# Side-chain replacements in a minibinder against a thioesterase domain-containing protein

A tyrosine at the end of a β-strand was the landmark of this binding site, which also took in a neighbouring helix and nearby loops. The target was a thioesterase domain-containing protein from unclassified Candidatus Aminicenantes, and its partner was an 82-residue minibinder.

Target sequence: MGTPVETEERVRYSETDQMGVAHNKSYLEWFEIGRTEFCRRKGIPYREIEAQGFYLVVVEAFCKYRKPLRYDQAFIIRVTLRDATSKKVVFDYEILTREDRSLVASGYTVHIATNARGEVSPLPAPVLDKISAE

Starting binder: GKERFVSIELIPHKGKNGEDLGAVVVFEYTEDGLEPDLHVKLYSYEEAEKVFKELKDNAKNLQPFSEEFLEFWRSIVEFLLR

Structure prediction before any mutation:
Amino acid sequence: MGTPVETEERVRYSETDQMGVAHNKSYLEWFEIGRTEFCRRKGIPYREIEAQGFYLVVVEAFCKYRKPLRYDQAFIIRVTLRDATSKKVVFDYEILTREDRSLVASGYTVHIATNARGEVSPLPAPVLDKISAE
Amino acid sequence: GKERFVSIELIPHKGKNGEDLGAVVVFEYTEDGLEPDLHVKLYSYEEAEKVFKELKDNAKNLQPFSEEFLEFWRSIVEFLLR
Repeated sequence: MGTPVETEERVRYSETDQMGVAHNKSYLEWFEIGRTEFCRRKGIPYREIEAQGFYLVVVEAFCKYRKPLRYDQAFIIRVTLRDATSKKVVFDYEILTREDRSLVASGYTVHIATNARGEVSPLPAPVLDKISAE
Repeated sequence: GKERFVSIELIPHKGKNGEDLGAVVVFEYTEDGLEPDLHVKLYSYEEAEKVFKELKDNAKNLQPFSEEFLEFWRSIVEFLLR
């Protein structure tokens, strides 16, 4: 279990409904921003993993919504690596308000490592070591 | 707390190699919609059907998805599985 990675964002108008409240879909997109940045800060950005012919495809997602976020509200995407093997990576997420770090939403995604054809393809040890780095 | 309802749906998905898959979507919510839980998991279509039936048979306060809501969730499944 490694050090969390935090990314700061503001809710964009396109991410909200007519009442200015963020859509449930937006949180899943914020999860993606977070795990992409997680890998980048560990020195193994998603684009580099994919350039090597490996893909972390989502097979399960969960989001528990606790509080709404509204247009232009600042928030933090906090990502923690729950588990990583050569074939499977699990990220945990927390969405926190920037103002007082109160919990807005939490969840997880489960990923399987595949090649470009969608077949299970184990991550190389150097890639796995960087994702798992403290 | 408010009473919680659940909506469950099976969304067919064709895999990259043409295999038949299914995403089982579970959306749990209160009448005011403020604190929903969303779960999406991908299975083979055969297993998705079994899981879907088991979840519906055991659900309390099961509510159908509207057609508009189903289309919304289909788009979310496509995003997740891209």

All structures and effects on binding came from computation, not experiment. Each variant was built on and compared with the reference, meaning the best design up to that point.

In the starting model, the binder's third strand paired with the target strand running from V59 to that tyrosine, Y65, through backbone hydrogen bonds. The binder's second helix lay against target K25, L28, E29 and E32.

## 1. L80A

Binder L80, in the second helix, rested against target L28 and A61. Shortening it to alanine was predicted to be neutral, and the reference stayed the same. A80 only grazed target L28, V58 and A61, while binder L81 settled against target V58 and binder S75 hydrogen-bonded to target K25. These new contacts may have offset the lost bulk.

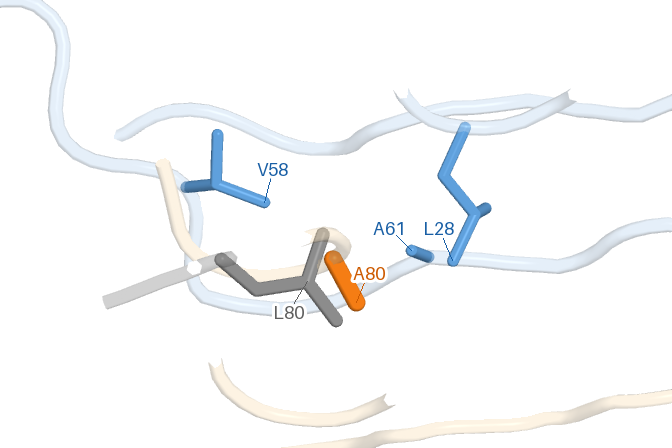
Binder L80A near target L28, V58 and A61, with the old side chain in gray, the new one in orange and target residues in blue. Only one of the repeated predictions is pictured each time, with dashes for its possible hydrogen bonds; the text counts only contacts that most of the models share.

## 2. L38V and V40N

In the binder's third strand, L38 and V40 made backbone hydrogen bonds to target C63 and A61, respectively. Replacing them with valine and asparagine was predicted to be severely damaging, and both were discarded. The variant could not be placed reliably on the target. Asparagine is polar and favors strands less than valine does, so it may have disturbed the pairing, but neither replacement was tested alone.

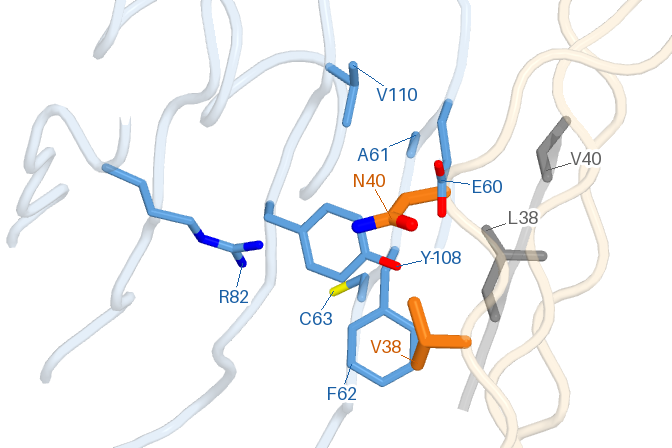
Binder L38V and V40N, superimposed on the reference pose, with target residues including E60, A61, F62 and C63.

## 3. E35Y

Binder E35, a loop residue lying against target R66, became tyrosine. The replacement was predicted to be tolerated but brought no gain, so glutamate stayed. Y35 spread across target Y65, R66 and K67, while target L28 gained contact with binder L38 and W73 and lost it with binder F79. The broader packing may merely have made up for removing a negative charge beside basic residues.

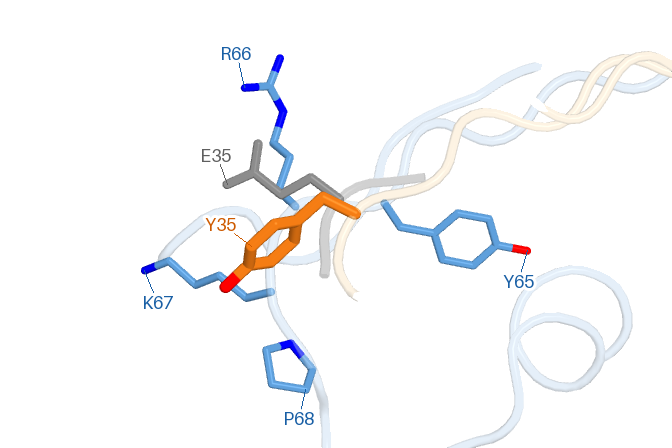
Binder E35Y beside target Y65, R66, K67 and P68.

## 4. R82Y

The binder's C-terminal R82 formed a salt bridge with target E32. Tyrosine in its place was expected to hurt greatly and was not kept. No dependable model of the complex emerged. Since tyrosine cannot supply a positive charge, a reasonable inference was that the salt bridge helped anchor the end of the binder's helix.

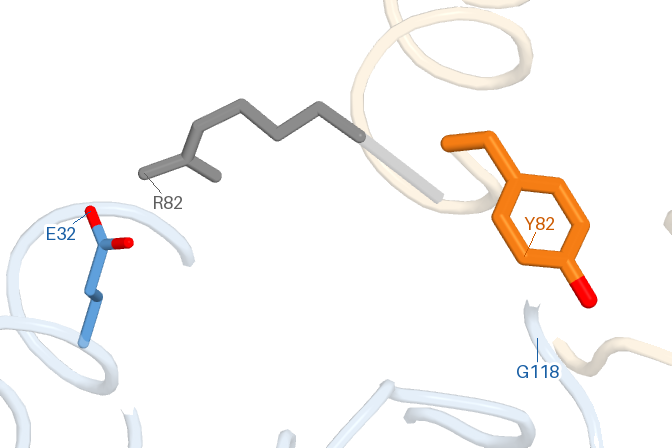
Binder R82Y, overlaid on the reference pose, with target E32 and G118.

## 5. V40F

Phenylalanine replaced binder V40, the strand residue whose backbone paired with target A61. The prediction was strongly deleterious, and valine remained. The binder's position became uncertain, leaving no new contacts to interpret. Phenylalanine is hydrophobic and generally suits strands, so its size was the more likely problem.

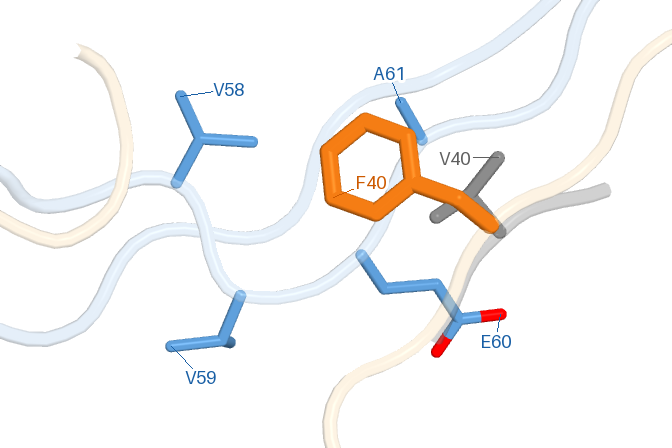
Binder V40F with target V58, V59, E60 and A61.

## 6. K16L and D37Q

Binder K16, in a loop that brushed target A116 and R117, became leucine. Binder D37, a third-strand residue that lay against target K64 and formed a salt bridge with it, became glutamine. Together the replacements were predicted to be beneficial, and this variant became the reference.

L16 leaned on target R117 and G118, while Q37 gave up the salt bridge and lay across both target F62 and K64. Glutamine's longer, neutral side chain may have suited the aromatic ring, and removing lysine may have eased repulsion from target R117. This comparison alone could not divide the credit.

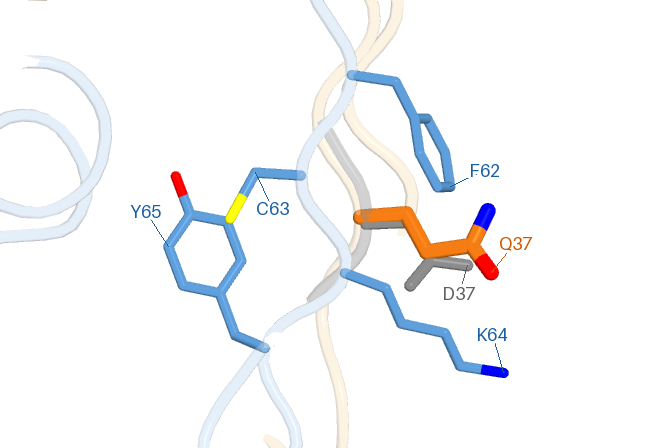
Binder D37Q alongside target F62, C63, K64 and Y65.

## 7. Q37D

Binder Q37, in contact with target F62 and K64, was returned to aspartate while L16 stayed. The reversal was expected to hurt, so glutamine was retained. D37 recovered the salt bridge to target K64 and still touched F62, and binder E35 came to rest on target R66, but the close packing against target K64 was gone.

Glutamine therefore contributed in its own right, perhaps because its fit was worth more than an ion pair competing with water. The contribution of K16L remained unresolved.

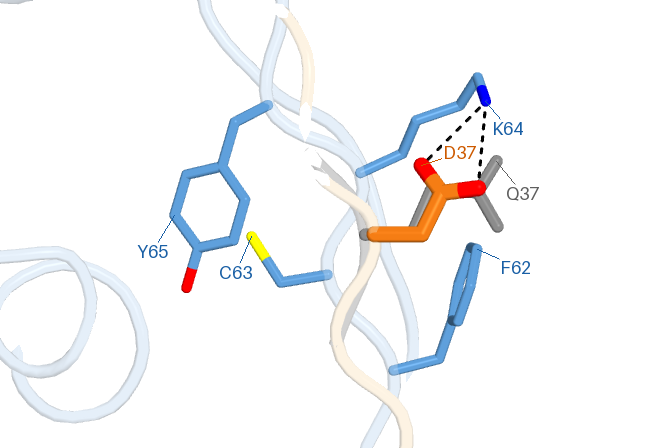
Binder Q37D alongside target F62, C63, K64 and Y65.

## 8. F72D

Binder F72, in the second helix, made only glancing contact with target K25. Aspartate here was predicted to be neutral and was not adopted. D72 found no lasting partner on the target, despite the nearby lysine. The position apparently contributed little, and an opposite charge in the vicinity was not enough to create a salt bridge.

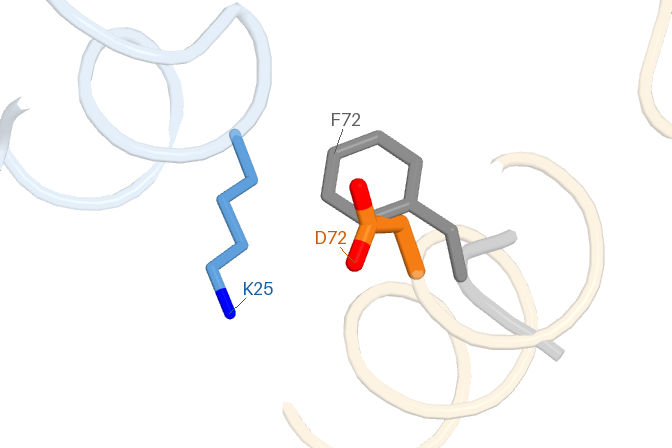
Binder F72D near target K25.

## 9. P36F

Just before the third strand, binder P36 sat against target Y65 and shared a backbone hydrogen bond with it. Exchanging it for phenylalanine was predicted to be deleterious, and the reference was unchanged. F36 kept both interactions and also reached target N24, but the salt bridge from binder R82 to target E32 disappeared. Proline's restricted backbone may have held the loop in a shape that seated the rest of the binder well.

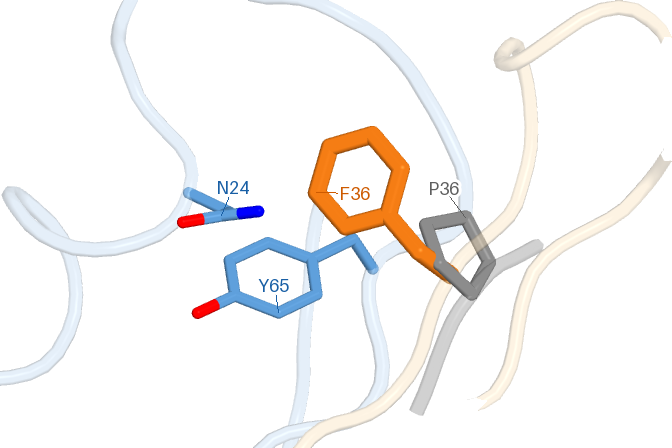
Binder P36F with target N24 and Y65.

## 10. E35M

In the current reference, binder E35 only skimmed target K64, Y65 and R66. Methionine at this loop position was expected to hurt and was set aside. M35 did lie against target R66, but it removed a negative charge from a basic neighbourhood. Its narrower contact may have failed to repay that loss, as tyrosine's broader one seemed to do in the starting design.

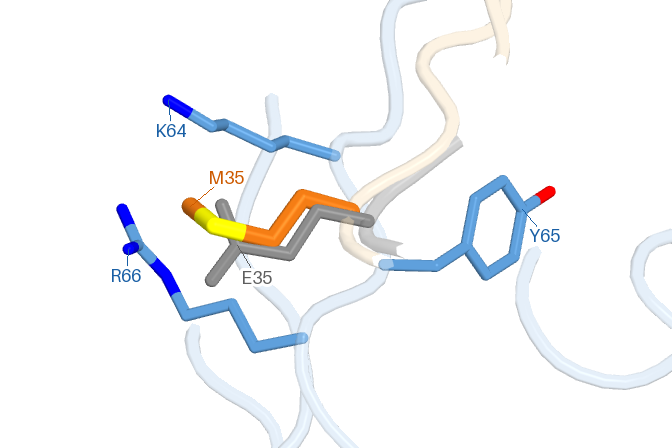
Binder E35M beside target K64, Y65 and R66.

## 11. L38T

Threonine replaced binder L38, whose backbone bonded to target C63 in the paired strands. This was predicted to be damaging, so leucine stayed. T38 preserved the backbone bond and added both packing and a hydrogen bond with target Y65, so the contacts did not explain the result. Possibly the larger, nonpolar leucine filled space that threonine left open.

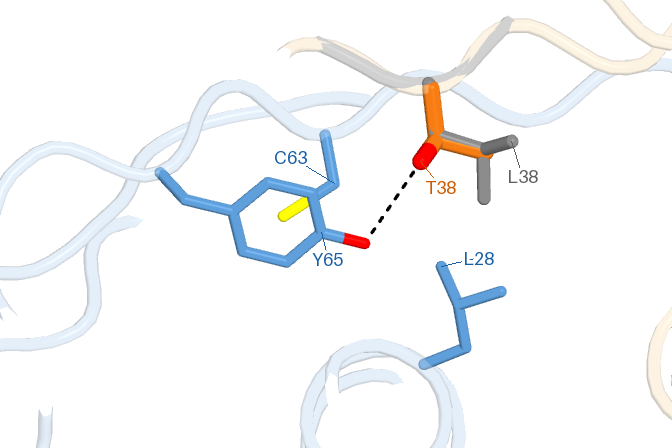
Binder L38T among target L28, C63 and Y65.

## 12. F27L and L80Q

Binder F27, a second-strand residue with marginal contact to target N24, became leucine, and binder L80, resting on target A61, became glutamine. The pair was predicted to be highly deleterious and was dropped.

L27 had no persistent target contact, and Q80 hydrogen-bonded to target E32 and R35. Binder L81 gained contact with target V58, but binder F79 parted from target E29, and binder R82 lost its salt bridge to target E32. Because alanine had been tolerated at position 80, glutamine's polarity, perhaps competing for E32, was a likelier cause than the loss of leucine itself. F27L could also have disturbed the binder's fold, and the two effects were not separated.

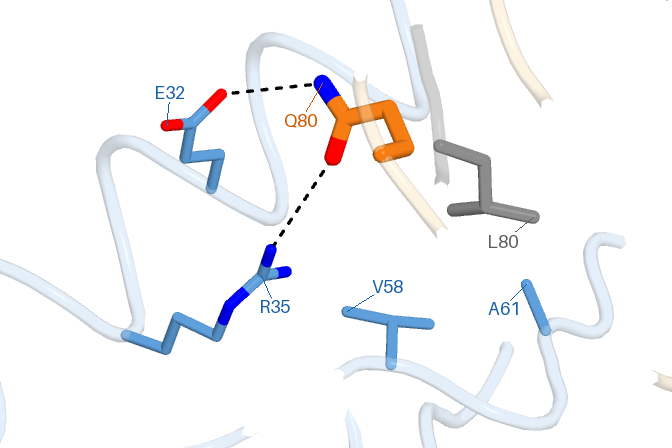
Binder L80Q with target E32, R35, V58 and A61.

## 13. P36I

Binder P36, the loop residue packed against and backbone-bonded to target Y65, was changed to isoleucine. The replacement was expected to hurt, and proline was kept. I36 maintained both interactions, yet the salt bridge between binder R82 and target E32 was again lost. With aromatic and branched side chains behaving alike, proline's geometry seemed to matter more than hydrophobic bulk.

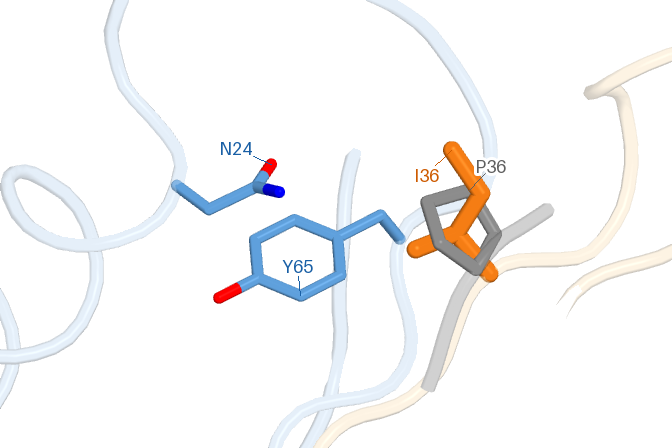
Binder P36I with target N24 and Y65.

## 14. F79E

In the second helix, binder F79 lay over target L28 and E29. A glutamate there was predicted to be damaging and was not carried forward. E79 lost the ring's packing and brought a negative charge close to target E29. Both effects probably contributed, and a new contact between binder L81 and target V58 did not make up for them.

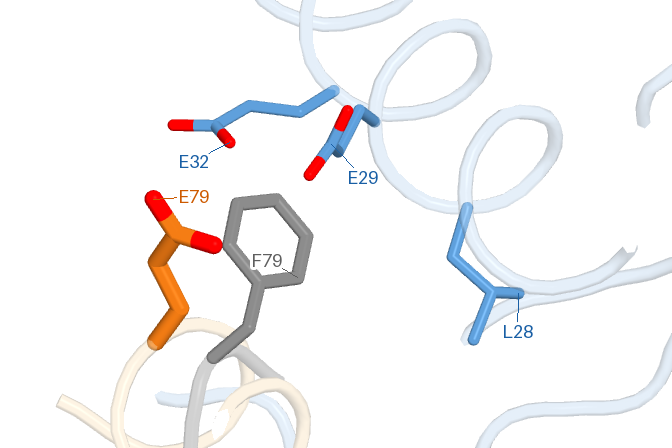
Binder F79E facing target L28, E29 and E32.

## 15. L81F

Binder L81, at the end of the second helix, scarcely reached target V58. Enlarging it to phenylalanine was predicted to be advantageous, and the variant took over as the reference. F81 covered target V58 and V59, although binder L16 lost its contact with target G118. The larger ring probably buried hydrophobic surface that leucine had reached only in part.

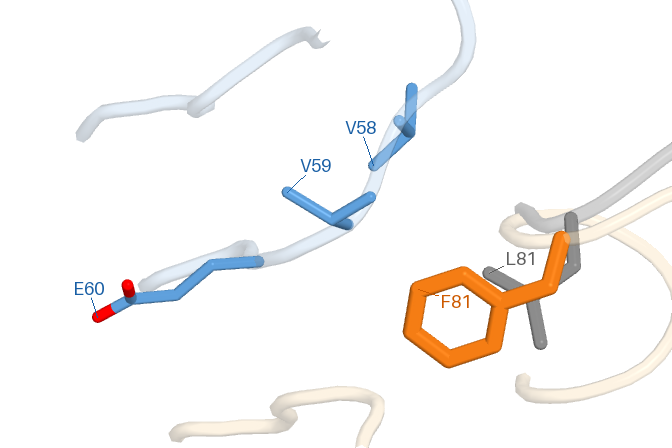
Binder L81F next to target V58, V59 and E60.

## 16. E35K

Lysine reversed the charge of binder E35, which still made only light contact with target K64, Y65 and R66. The predicted effect was deleterious, and glutamate remained. K35 lay against target R66, placing two positive groups near each other. Together with the tyrosine and methionine variants, this suggested that glutamate offered a useful electrostatic attraction even without close packing.

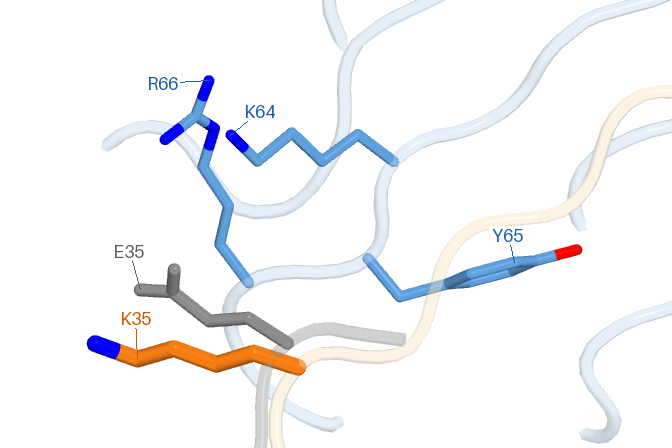
Binder E35K beside target K64, Y65 and R66.

## 17. F65P

Binder F65 sat in a loop and had no consistent contact with the target. Replacing it with proline was expected to help, making this variant the reference. P65 did not engage the target either, so direct contact could not explain the gain. Elsewhere, binder S75 hydrogen-bonded to target K25 and binder I76 met target L28, while binder L16 lost its packing against target R117. A stiffer loop may have positioned the second helix more favorably.

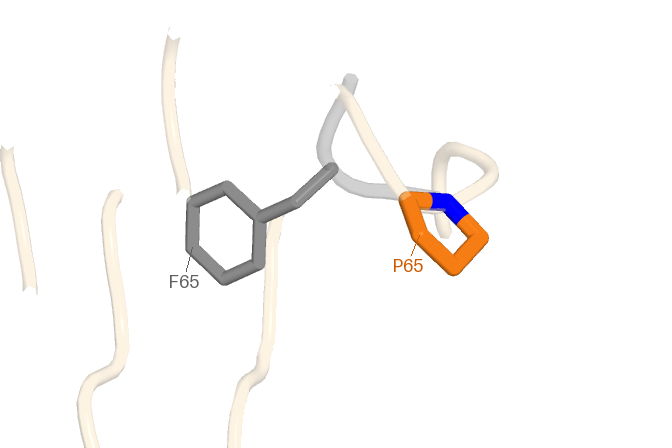
Binder F65P, with no target residue near enough to be drawn.

## 18. V40K

Binder V40, paired through its backbone with target A61, was replaced by lysine. The variant was predicted to be severely damaging and was rejected. As with the asparagine and phenylalanine variants, no trustworthy bound arrangement was found. The simplest reading was that this strand position needed a side chain that was both compact and nonpolar.

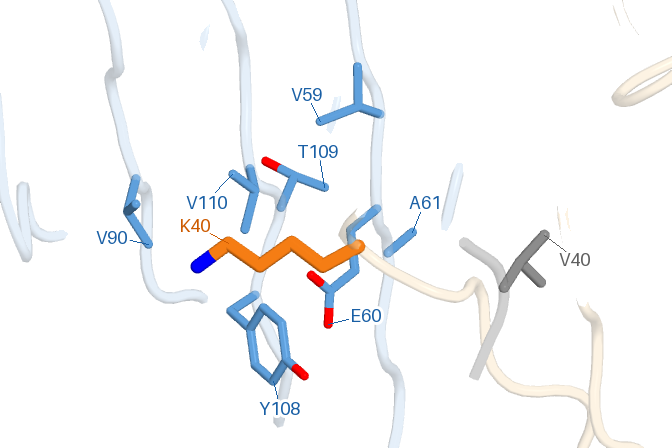
Binder V40K, superimposed on the reference pose, with target residues including V59, E60, A61 and Y108.

## The best design and what the predictions favored

The best design was variant 17, which carried K16L, D37Q, F65P and L81F. It was predicted to be far better than the start, and its interface was modelled with confidence.

Final binder: GKERFVSIELIPHKGLNGEDLGAVVVFEYTEDGLEPQLHVKLYSYEEAEKVFKELKDNAKNLQPPSEEFLEFWRSIVEFLFR

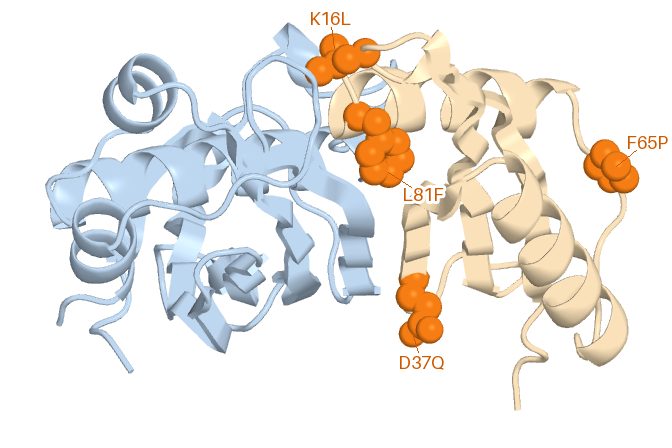
The whole final complex, with the target in pale blue, the binder in pale orange and side chains that differ from the start as orange spheres.

The predictions favored a binder that extended the target's β-sheet, with binder P36, L38, V40 and L42 making backbone hydrogen bonds to target Y65, C63, A61 and V59. Side chains mattered even where the backbone made the contact: proline was preferred at binder position 36, leucine at 38 and compact valine at 40. Glutamine at 37 suited target F62 and K64 better than aspartate did. Binder H39 and K41 engaged target E60, and binder N17 bonded to the backbone of target R117, though these positions were never varied.

Along the binder's second helix and its tail, the models favored phenylalanine at 79 against the target helix, another at 81 over target V58 and V59, and arginine at 82 to pair with target E32. Binder position 80 accepted leucine or alanine, and 72 tolerated aspartate. In the binder's loops, proline was favored at 65, and nothing tried at 35 improved on glutamate.

The predictions argued against bulky or polar residues at binder position 40, against removing P36 or R82, and against like charges facing target E29 or R66. They also gave reason to distrust added contacts that came at the cost of the salt bridge to target E32.